# Designing a minibinder against a DUF488 family protein

The target is a DUF488 family protein from Actinomycetes: MSTPKERNAEDVTADPPVVVERVYDHPTEGDGLRLFVDRLWPRGLRRDAFHFDDWAKDLAPSTELRHWYSHDVAAFSEFRERYVHELDSPTGRKAVARVQELAQGRPIVLLTATKDVSHSHAEVLAEYMLDRL

The starting minibinder is: SDLYLTPFYYKNDNGDYFYIQVLQDEEGYDIQIYNLSDPYADDGDDYEAKTAEDAVKIIKKVVQ

Computed backbone of the complex, before any changes:
């Protein structure tokens, strides 16, 4: 017999506290804490092309990992493991704690320019943060 | 704090094309460079500098 450890009475009906959006999707409204989590600025976008509260580059995969993965879907499982390892480092843990404290219990919106969100670092990061609420 | 974005293209003496975007805030410069002439590269590299002089040195070294 098991029960969720860290839930409130409405967990099954509530929106997730961490979601991923692409910077190119719909005009942004002021919901939650909006974190841009790519290492590089999206090519061709003006400074004001999307709204973010913080550019959390310290949460993005290392340059070495980013180049290794190159969005190769066949490598996604290994990418996930390597990226979680980077997030578990002292620097990564500090960065995650900082943004969770900044959020103050509000939803977090992770913004990325990545085309295939389901195989992106942003999806892995969202799952990582949800595990550690 | 304000973020300033300066994008530009550059062609070196070998005919290689680069796209460069420089982002600046109160902490310094983030220099992002794409080699458009490399058919096997579709991603960029980034570099950090504290001063405009150092940012220019980095760009010159990378794009030469």
């Amino acid at each position: 017999m098991s029960t969720p450890k860290e839930r409130n009475a409405e967990d099954v009906t509530a929106d997730p506290p961490v979601v991923v959006e692409r910077v190119y999707d719909h005009p942004t409204e002021g919901d939650g804490l909006r974190l841009f989590v790519d290492r590089l600025w999206p090519r061709g976008l003006r400074r004001d092309a999307f709204h973010f509260d913080d550019w959390a580059k310290d949460l993005a995969p290392s340059t070495e990992l980013r180049h290794w993965y190159s969005h190769d879907v066949a490598a996604f499982s290994e990418f996930r493991e390597r990226y979680v390892h980077e997030l578990d480092s002292p620097t990564g843990r500090k960065a995650v704690a900082r943004v969770q404290e900044l959020a103050q219990g509000r939803p977090i919106v992770l913004l990325t320019a990545t085309k295939d969100v389901s195989h992106s670092h942003a999806e892995v990061l969202a799952e990582y943060m949800l595990d550690r609420l | 704090s304000d973020l300033y974005l300066t994008p530009f293209y550059y062609k070196n003496d070998n005919g290689d094309y680069f796209y460069i975007q420089v982002l600046q805030d109160e902490e310094g410069y983030d220099i992002q460079i794409y080699n458009l002439s490399d058919p096997y590269a579709d991603d960029g590299d980034d570099y950090e500098a504290k001063t405009a002089e150092d940012a220019v040195k980095i760009i010159k070294k990378v794009v030469q």

Every structure and binding outcome here is a computer prediction, not a measurement.

1. Gain, loss or no change in predicted binding from Q21D+G44L? A large loss. In the starting design, Gln21 on the binder's second strand lies against the target's Trp41 and hydrogen-bonds to its backbone, while the backbone of the binder's loop residue Gly44 bonds to target Arg66. The variant has no reliable bound structure. Aspartate may be too short, or leucine too bulky for the loop, but this step cannot separate the two.

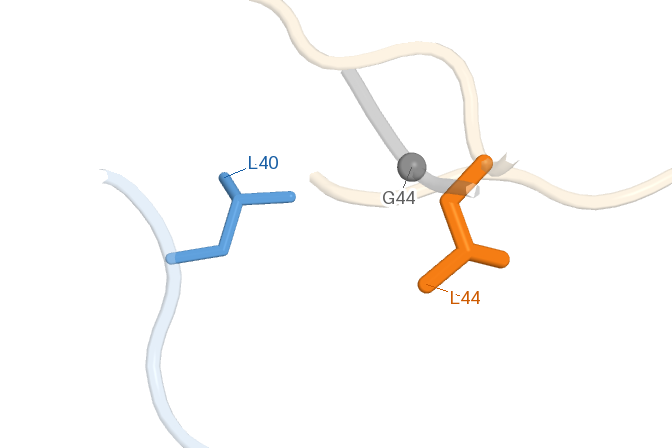
G44L beside target Leu40, with the old side chain in gray, the new one in orange and the target's residues in blue. The close-ups each come from a single predicted structure, whose polar contacts are dashed; some don't hold up in repeat predictions, and the text doesn't count them.

2. How does predicted binding shift, if at all, with L5F+Q21Y? It shifts sharply downward. Leu5, on the binder's first strand, normally rests against target Trp41 and Arg46, so both substitutions put a large ring next to the same tryptophan. No convincing complex emerges. Crowding is a plausible cause, as is losing the glutamine amide that bonds to the target's backbone.

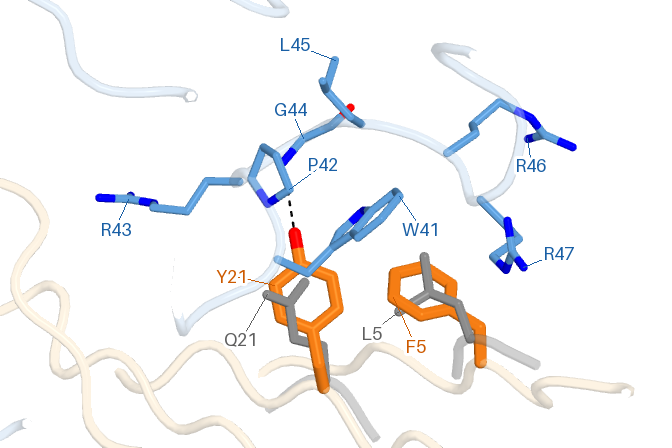
Q21Y and L5F beside the target stretch from Trp41 to Arg47.

3. Where does the prediction place L3V+Y19I+L23I: stronger binder, weaker binder or no change? Much weaker binder. On the binder's first strand, Val3 keeps the backbone hydrogen bond to target Arg47 but loses leucine's packing against Arg47 and Trp55. On the second, Ile19 still meets target Arg43, while Ile23 holds Trp55 but lets go of Trp41. New contacts elsewhere do not compensate. Side chains that branch close to the backbone may lack leucine's reach toward these tryptophans.

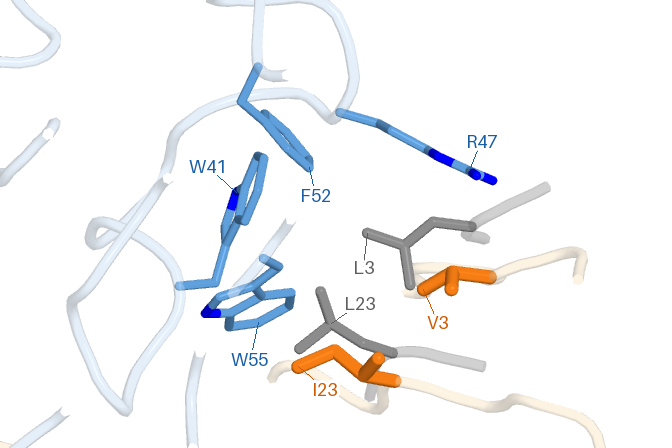
L3V and L23I with target Trp41, Arg47, Phe52 and Trp55.

4. Is L5E+D46Y+K61S a predicted upgrade or downgrade? A large downgrade. Glu5 gives up the binder's hold on target Trp41 and Arg46, and binder Gln21 also detaches from Trp41. On the fourth strand, Tyr46 stays against target Arg39 and Leu40, trading aspartate's salt bridge to Arg39 for a hydrogen bond to Thr63. Position 61, in the binder's helix, has no lasting contact either way. A charge replacing the greasy Leu5 is a likely culprit, though not an isolated one.

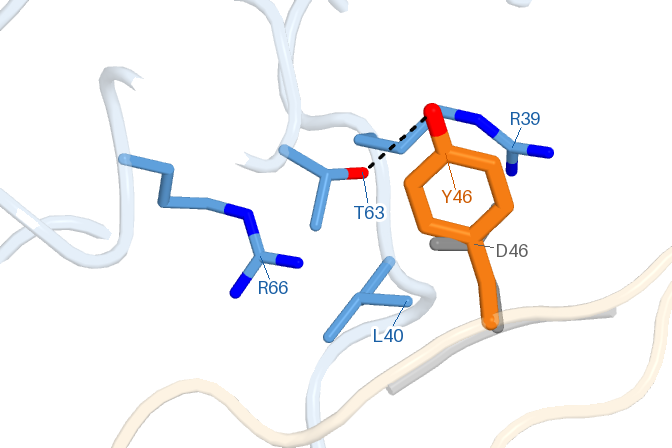
D46Y with target Arg39, Leu40, Thr63 and Arg66.

5. Is predicted binding impaired by Y19F? Yes, impaired. Removing the hydroxyl leaves the binder's ring against target Arg43 and adds contact with target Gly44. Nearby, binder Gln21 gains a hydrogen bond to that glycine's backbone but stops leaning on Trp41. The exchange may be a poor one in this setting. The starting design remains the running best.

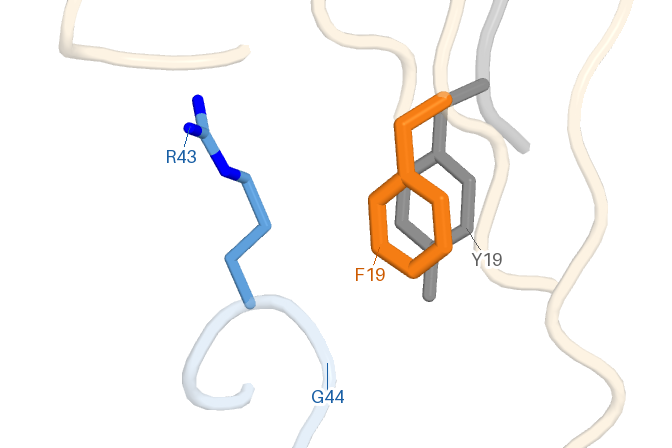
Y19F beside target Arg43 and Gly44.

6. Gain, loss or no change in modelled binding from D42T+V63T? A gain. Asp42, in a binder loop, has no lasting contact, whereas threonine just grazes target His67 and Ser70. The backbone of binder Gly44 also gains a hydrogen bond to His67. Position 63, in the binder's helix, stays clear of the target. The loop may sit better with one less negative charge, but neither substitution can claim the credit alone. Both enter the running best.

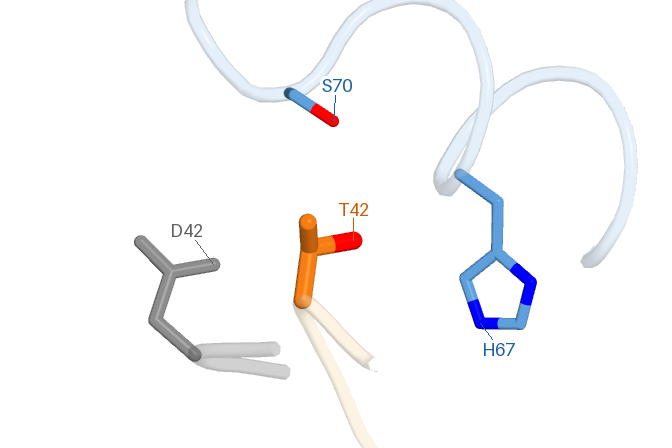
D42T near target His67 and Ser70.

7. Which way, if any, does L5K move predicted binding? Steeply downward. With this single substitution on the binder's first strand, no dependable complex forms. Leucine offers a nonpolar surface to target Trp41 and Arg46, whereas lysine brings a positive charge to an arginine-rich loop. Since glutamate here also belonged to a losing variant, the position probably needs to be hydrophobic rather than simply a different charge.

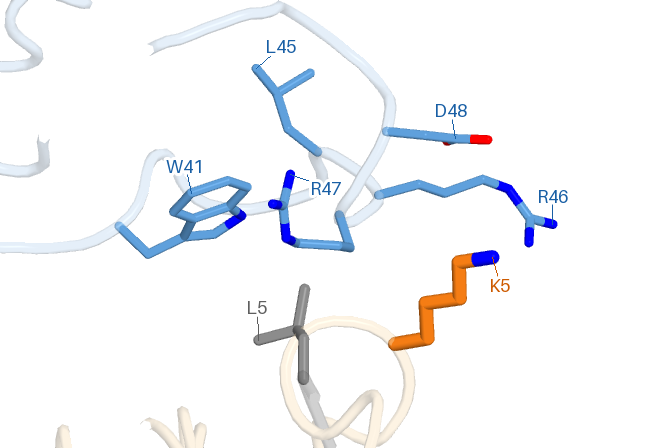
L5K, laid onto the earlier design's pose, with target Trp41, Leu45, Arg46, Arg47 and Asp48.

8. Sort D46I by its prediction: stronger binder, weaker binder or no change? Stronger binder. Isoleucine keeps the fourth strand against target Arg39 and Leu40 without aspartate's salt bridge, and the binder's Asp30 and Glu48 now pair with Arg39 instead. Binder Leu5 also reaches target Arg47, although binder Gly44 loses its backbone bonds to Arg66 and His67. Isoleucine suits a strand and probably covers Leu40 better, while its neighbors look after the charge. D46I joins the running best.

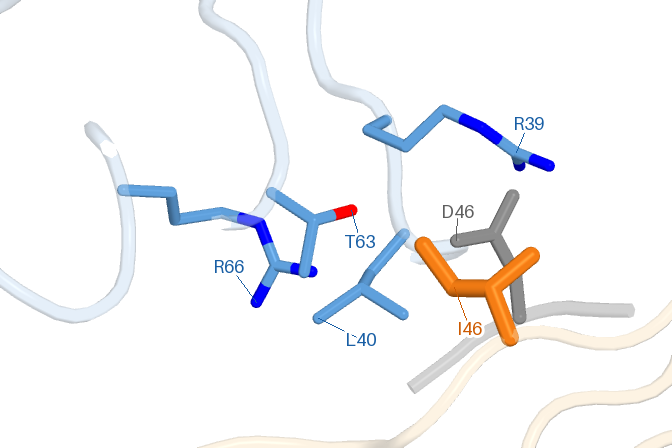
D46I with target Arg39, Leu40, Thr63 and Arg66.

9. On this new background, is Y19F an upgrade or a downgrade in predicted binding? A large downgrade. As in step 5, the binder's phenylalanine lies against target Arg43 and Gly44, and binder Gln21 exchanges its packing against Trp41 for a bond to the target's Gly44 backbone. This time binder Gln32 moves against Trp41 too. The contacts do not explain why the penalty is larger.

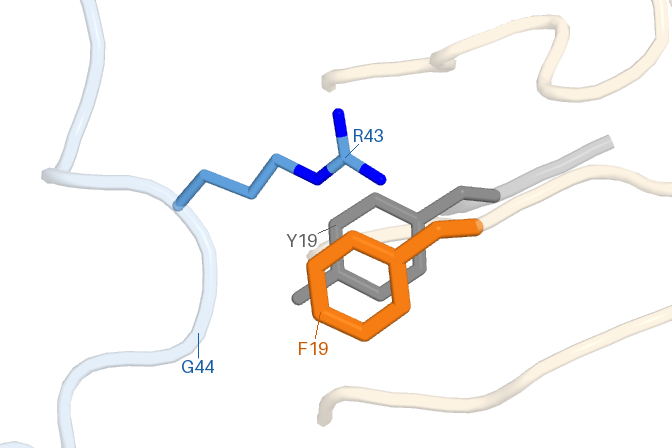
Y19F with target Arg43 and Gly44.

10. Does L23F+Y34L+D45E impair modelled binding? Yes, severely, leaving no trustworthy bound structure. In the running best, binder Leu23 touches target Trp41 and Trp55, Tyr34 on the third strand lies against target Arg43, and Asp45 on the fourth only brushes target His67. Phenylalanine may crowd the tryptophans, and leucine lacks the flat ring that suits an arginine. Either could contribute.

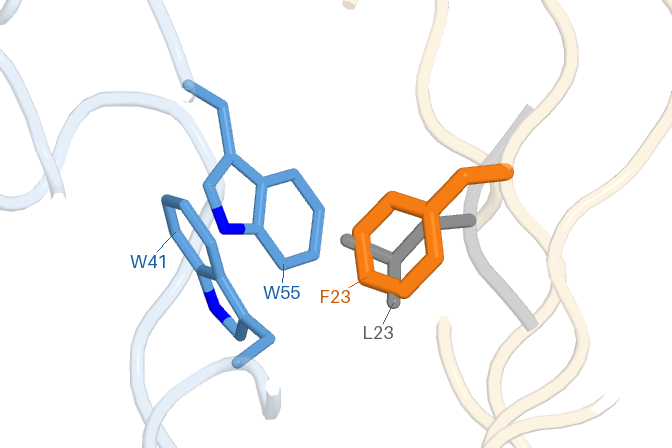
L23F beside target Trp41 and Trp55.

11. Gain, loss or no change expected from D16N+Y19F? A large loss. Position 16, on the binder's second strand, makes no lasting contact as aspartate or asparagine. Phe19 again meets target Arg43 and Gly44, and binder Gln21 again swaps its packing against Trp41 for the extra backbone bond. The result resembles step 9, so neutralizing Asp16 offers no evident rescue.

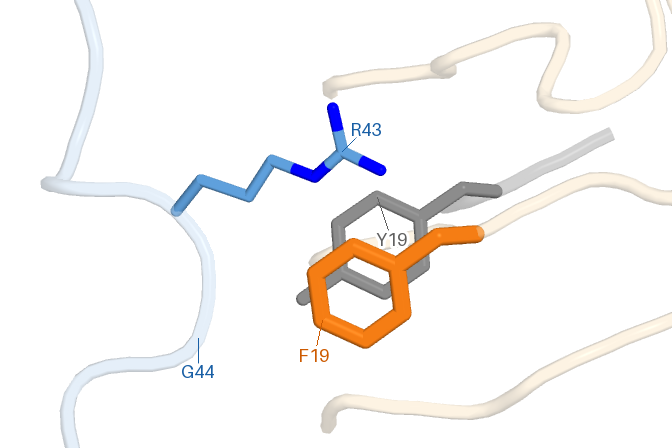
Y19F next to target Arg43 and Gly44.

12. How does computed binding shift, if at all, with P7L+Y17I+I46D? It shifts far downward, and the binder finds no reliable placement. Restoring aspartate removes the isoleucine that covers target Arg39 and Leu40, undoing step 8. Yet earlier designs dock with Asp46, so that is probably not the whole story. Binder Pro7 and Tyr17, on the first two strands, have no steady target contacts but may help shape the sheet.

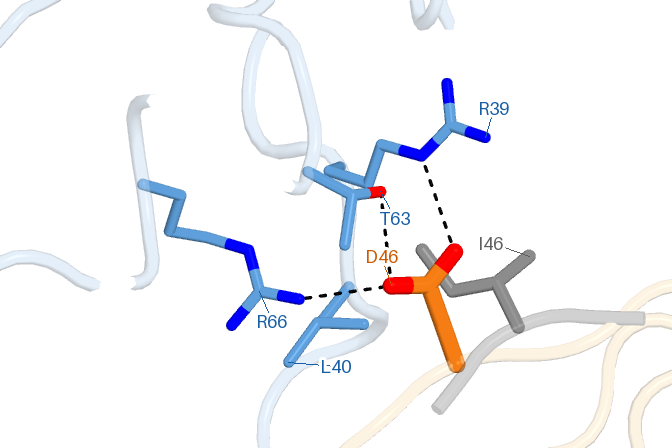
I46D with target Arg39, Leu40, Thr63 and Arg66.

13. Is L23M+Q32E+E48Y predicted to be a stronger binder, a weaker binder or unchanged? A much weaker binder, with no credible complex. Methionine is floppier than the binder's Leu23 beside target Trp41 and Trp55, and Tyr48 cannot keep glutamate's salt bridge to target Arg39. On the third strand, Gln32 normally touches target Leu40 and hydrogen-bonds to the Trp41 backbone, and glutamate lacks its amide donor. Any of these could matter.

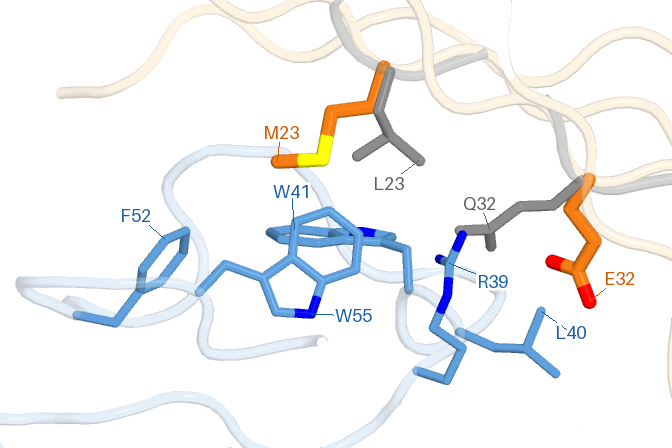
L23M and Q32E, laid onto the earlier design's pose, with target Arg39, Leu40, Trp41, Phe52 and Trp55.

14. For predicted binding, is L3D+G44L an upgrade or a downgrade? A large downgrade, again without a well-defined complex. Aspartate might seem a good partner for target Arg47, but it removes the nonpolar surface that binder Leu3 presents to both Arg47 and Trp55. Binder Gly44 only skims target Leu40, Arg66 and His67, and leucine may not fit there. As in step 1, G44L is not tested alone.

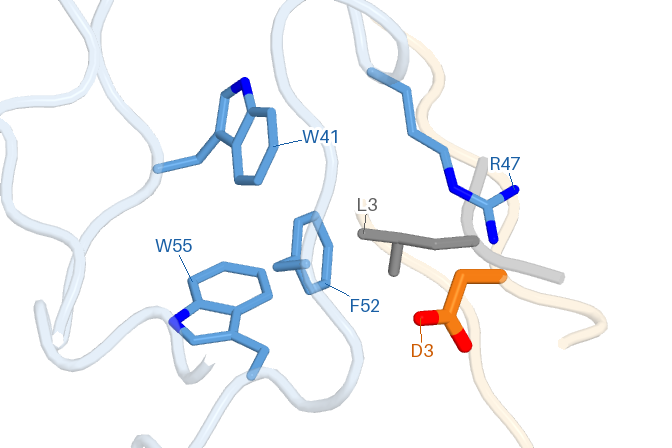
L3D with target Trp41, Arg47, Phe52 and Trp55.

15. Is predicted binding impaired by Q32N+G44A? Yes, heavily. In the binder's loop, alanine turns a glancing contact into real packing against target Leu40. Asn32 also touches Leu40, but it loses glutamine's hydrogen bond to the target's Trp41 backbone, and binder Gln21 loses its own bond there. Asparagine keeps the amide but is one carbon shorter, which suggests a problem of reach.

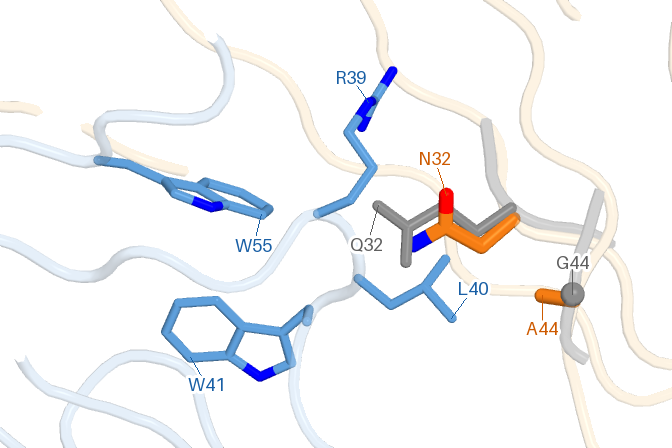
Q32N and G44A with target Arg39, Leu40, Trp41 and Trp55.

16. Gain, loss or no change in computed binding from Q32D? A large loss. This substitution alone leaves the binder without a settled place on the target. Aspartate is shorter than glutamine and cannot donate a hydrogen bond to the target's Trp41 backbone. Together with the glutamate and asparagine variants, this suggests that binder position 32 needs both the length and the amide.

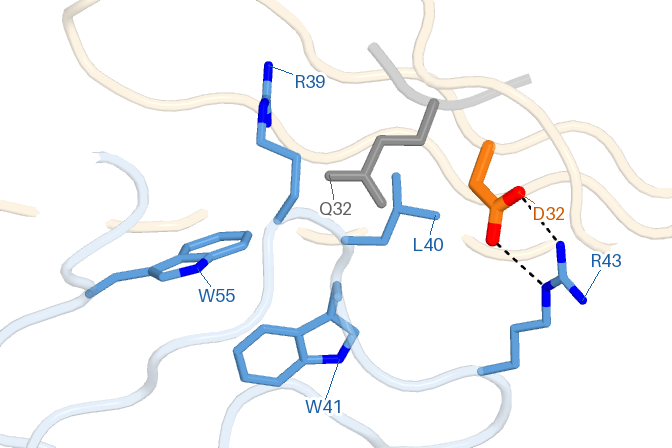
Q32D with target Arg39, Leu40, Trp41, Arg43 and Trp55.

17. How does predicted binding respond, if at all, to Q24F? It hardly shifts. Neither glutamine nor phenylalanine makes a lasting target contact, even though position 24 follows the binder's interface residue Leu23. Neighboring side chains on a strand point opposite ways, so the ring probably faces away from the target. The running best keeps Gln24.

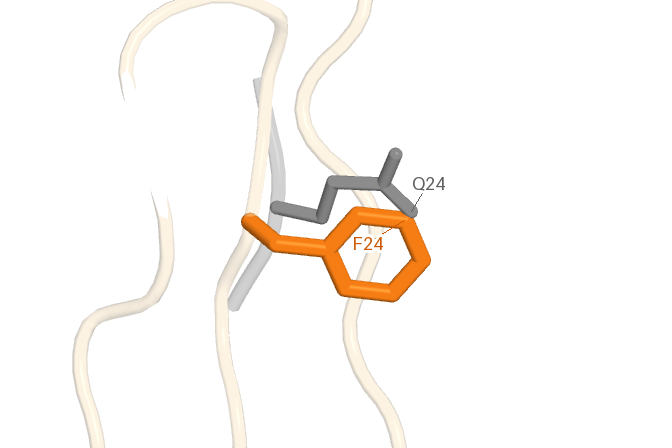
Q24F, with no target residue close enough to be drawn.

18. Sort Y19F+E27K+G44A by its prediction: stronger binder, weaker binder or no change? Stronger binder. Binder Ala44 settles against target Leu40, which glycine only skimmed, and position 27, in another binder loop, stays out of contact. Phe19 meets target Arg43 and Gly44, with the same rearrangement of binder Gln21 seen in steps 5, 9 and 11, so those contacts cannot explain the reversal. Alanine's methyl may help now that Gln32 is intact, but an indirect effect of Lys27 cannot be excluded. All three enter the running best.

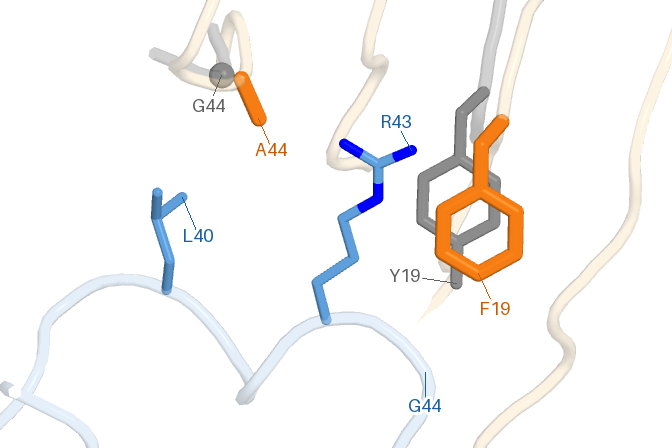
Y19F and G44A with target Leu40, Arg43 and Gly44.

19. Is D30T+Y34A+L36V an upgrade or a downgrade in modelled binding? A large downgrade. On the binder's third strand, Thr30 loses aspartate's salt bridges to target Arg39 and Lys57, and Ala34 loses tyrosine's contact with Arg43. In the following loop, Val36 sits closer against Arg43 than leucine does, but binder Leu3 and Leu5 loosen their hold on target Arg47. The lost charge and the lost ring probably outweigh valine's contribution.

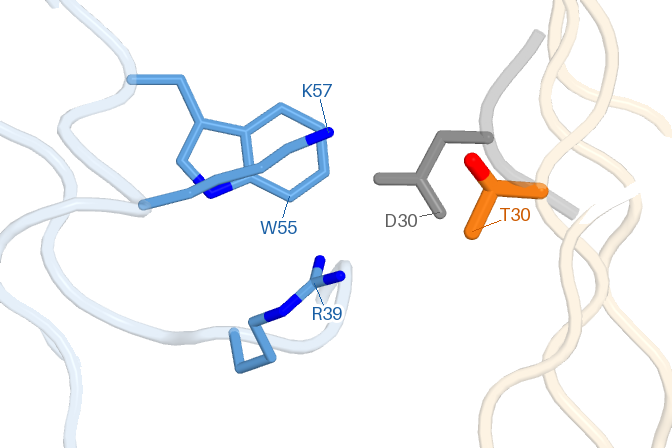
D30T with target Arg39, Trp55 and Lys57.

The overall best is the design from step 18, carrying Y19F+E27K+D42T+G44A+D46I+V63T. It is predicted to bind far better than the start, with a confidently modelled interface.

Its sequence is: SDLYLTPFYYKNDNGDYFFIQVLQDEKGYDIQIYNLSDPYATDADIYEAKTAEDAVKIIKKVTQ

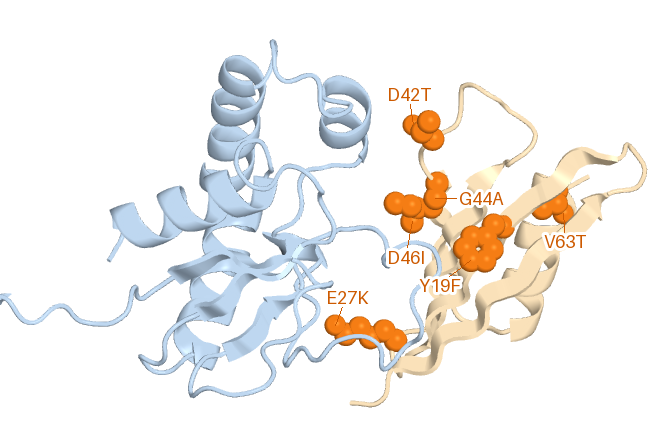
The whole final complex, with the target in pale blue, the binder in pale orange and the side chains that differ from the start as orange spheres.

The predictions favor a binder sheet that covers the target's loop from Arg39 to Arg47, along with nearby Trp55. Leucines at binder positions 3, 5 and 23 supply the nonpolar surface for Trp41, Trp55 and the adjoining arginines. Glutamines at 21 and 32 hydrogen-bond to the loop's backbone, with the clearest evidence for keeping Gln32. Aromatic rings at 19 and 34 flank target Arg43, though phenylalanine at 19 is favored only together with Lys27 and Ala44.

Around target Leu40, the predictions favor isoleucine at binder position 46 and accommodate a small alanine at 44. Acidic side chains fit where they can form salt bridges: binder Asp30 with target Arg39 and Lys57, Glu48 with Arg39, and Asp43 with Arg66.

The things to avoid are charges in place of the interface leucines, shorter or acidic replacements for the glutamines, and extra bulk beside Trp41 or at binder position 44, although much of that evidence comes from combined substitutions. Despite its many arginines, this target is predicted to prefer well-fitted nonpolar contacts and backbone hydrogen bonds, with negative charge in a few specific places.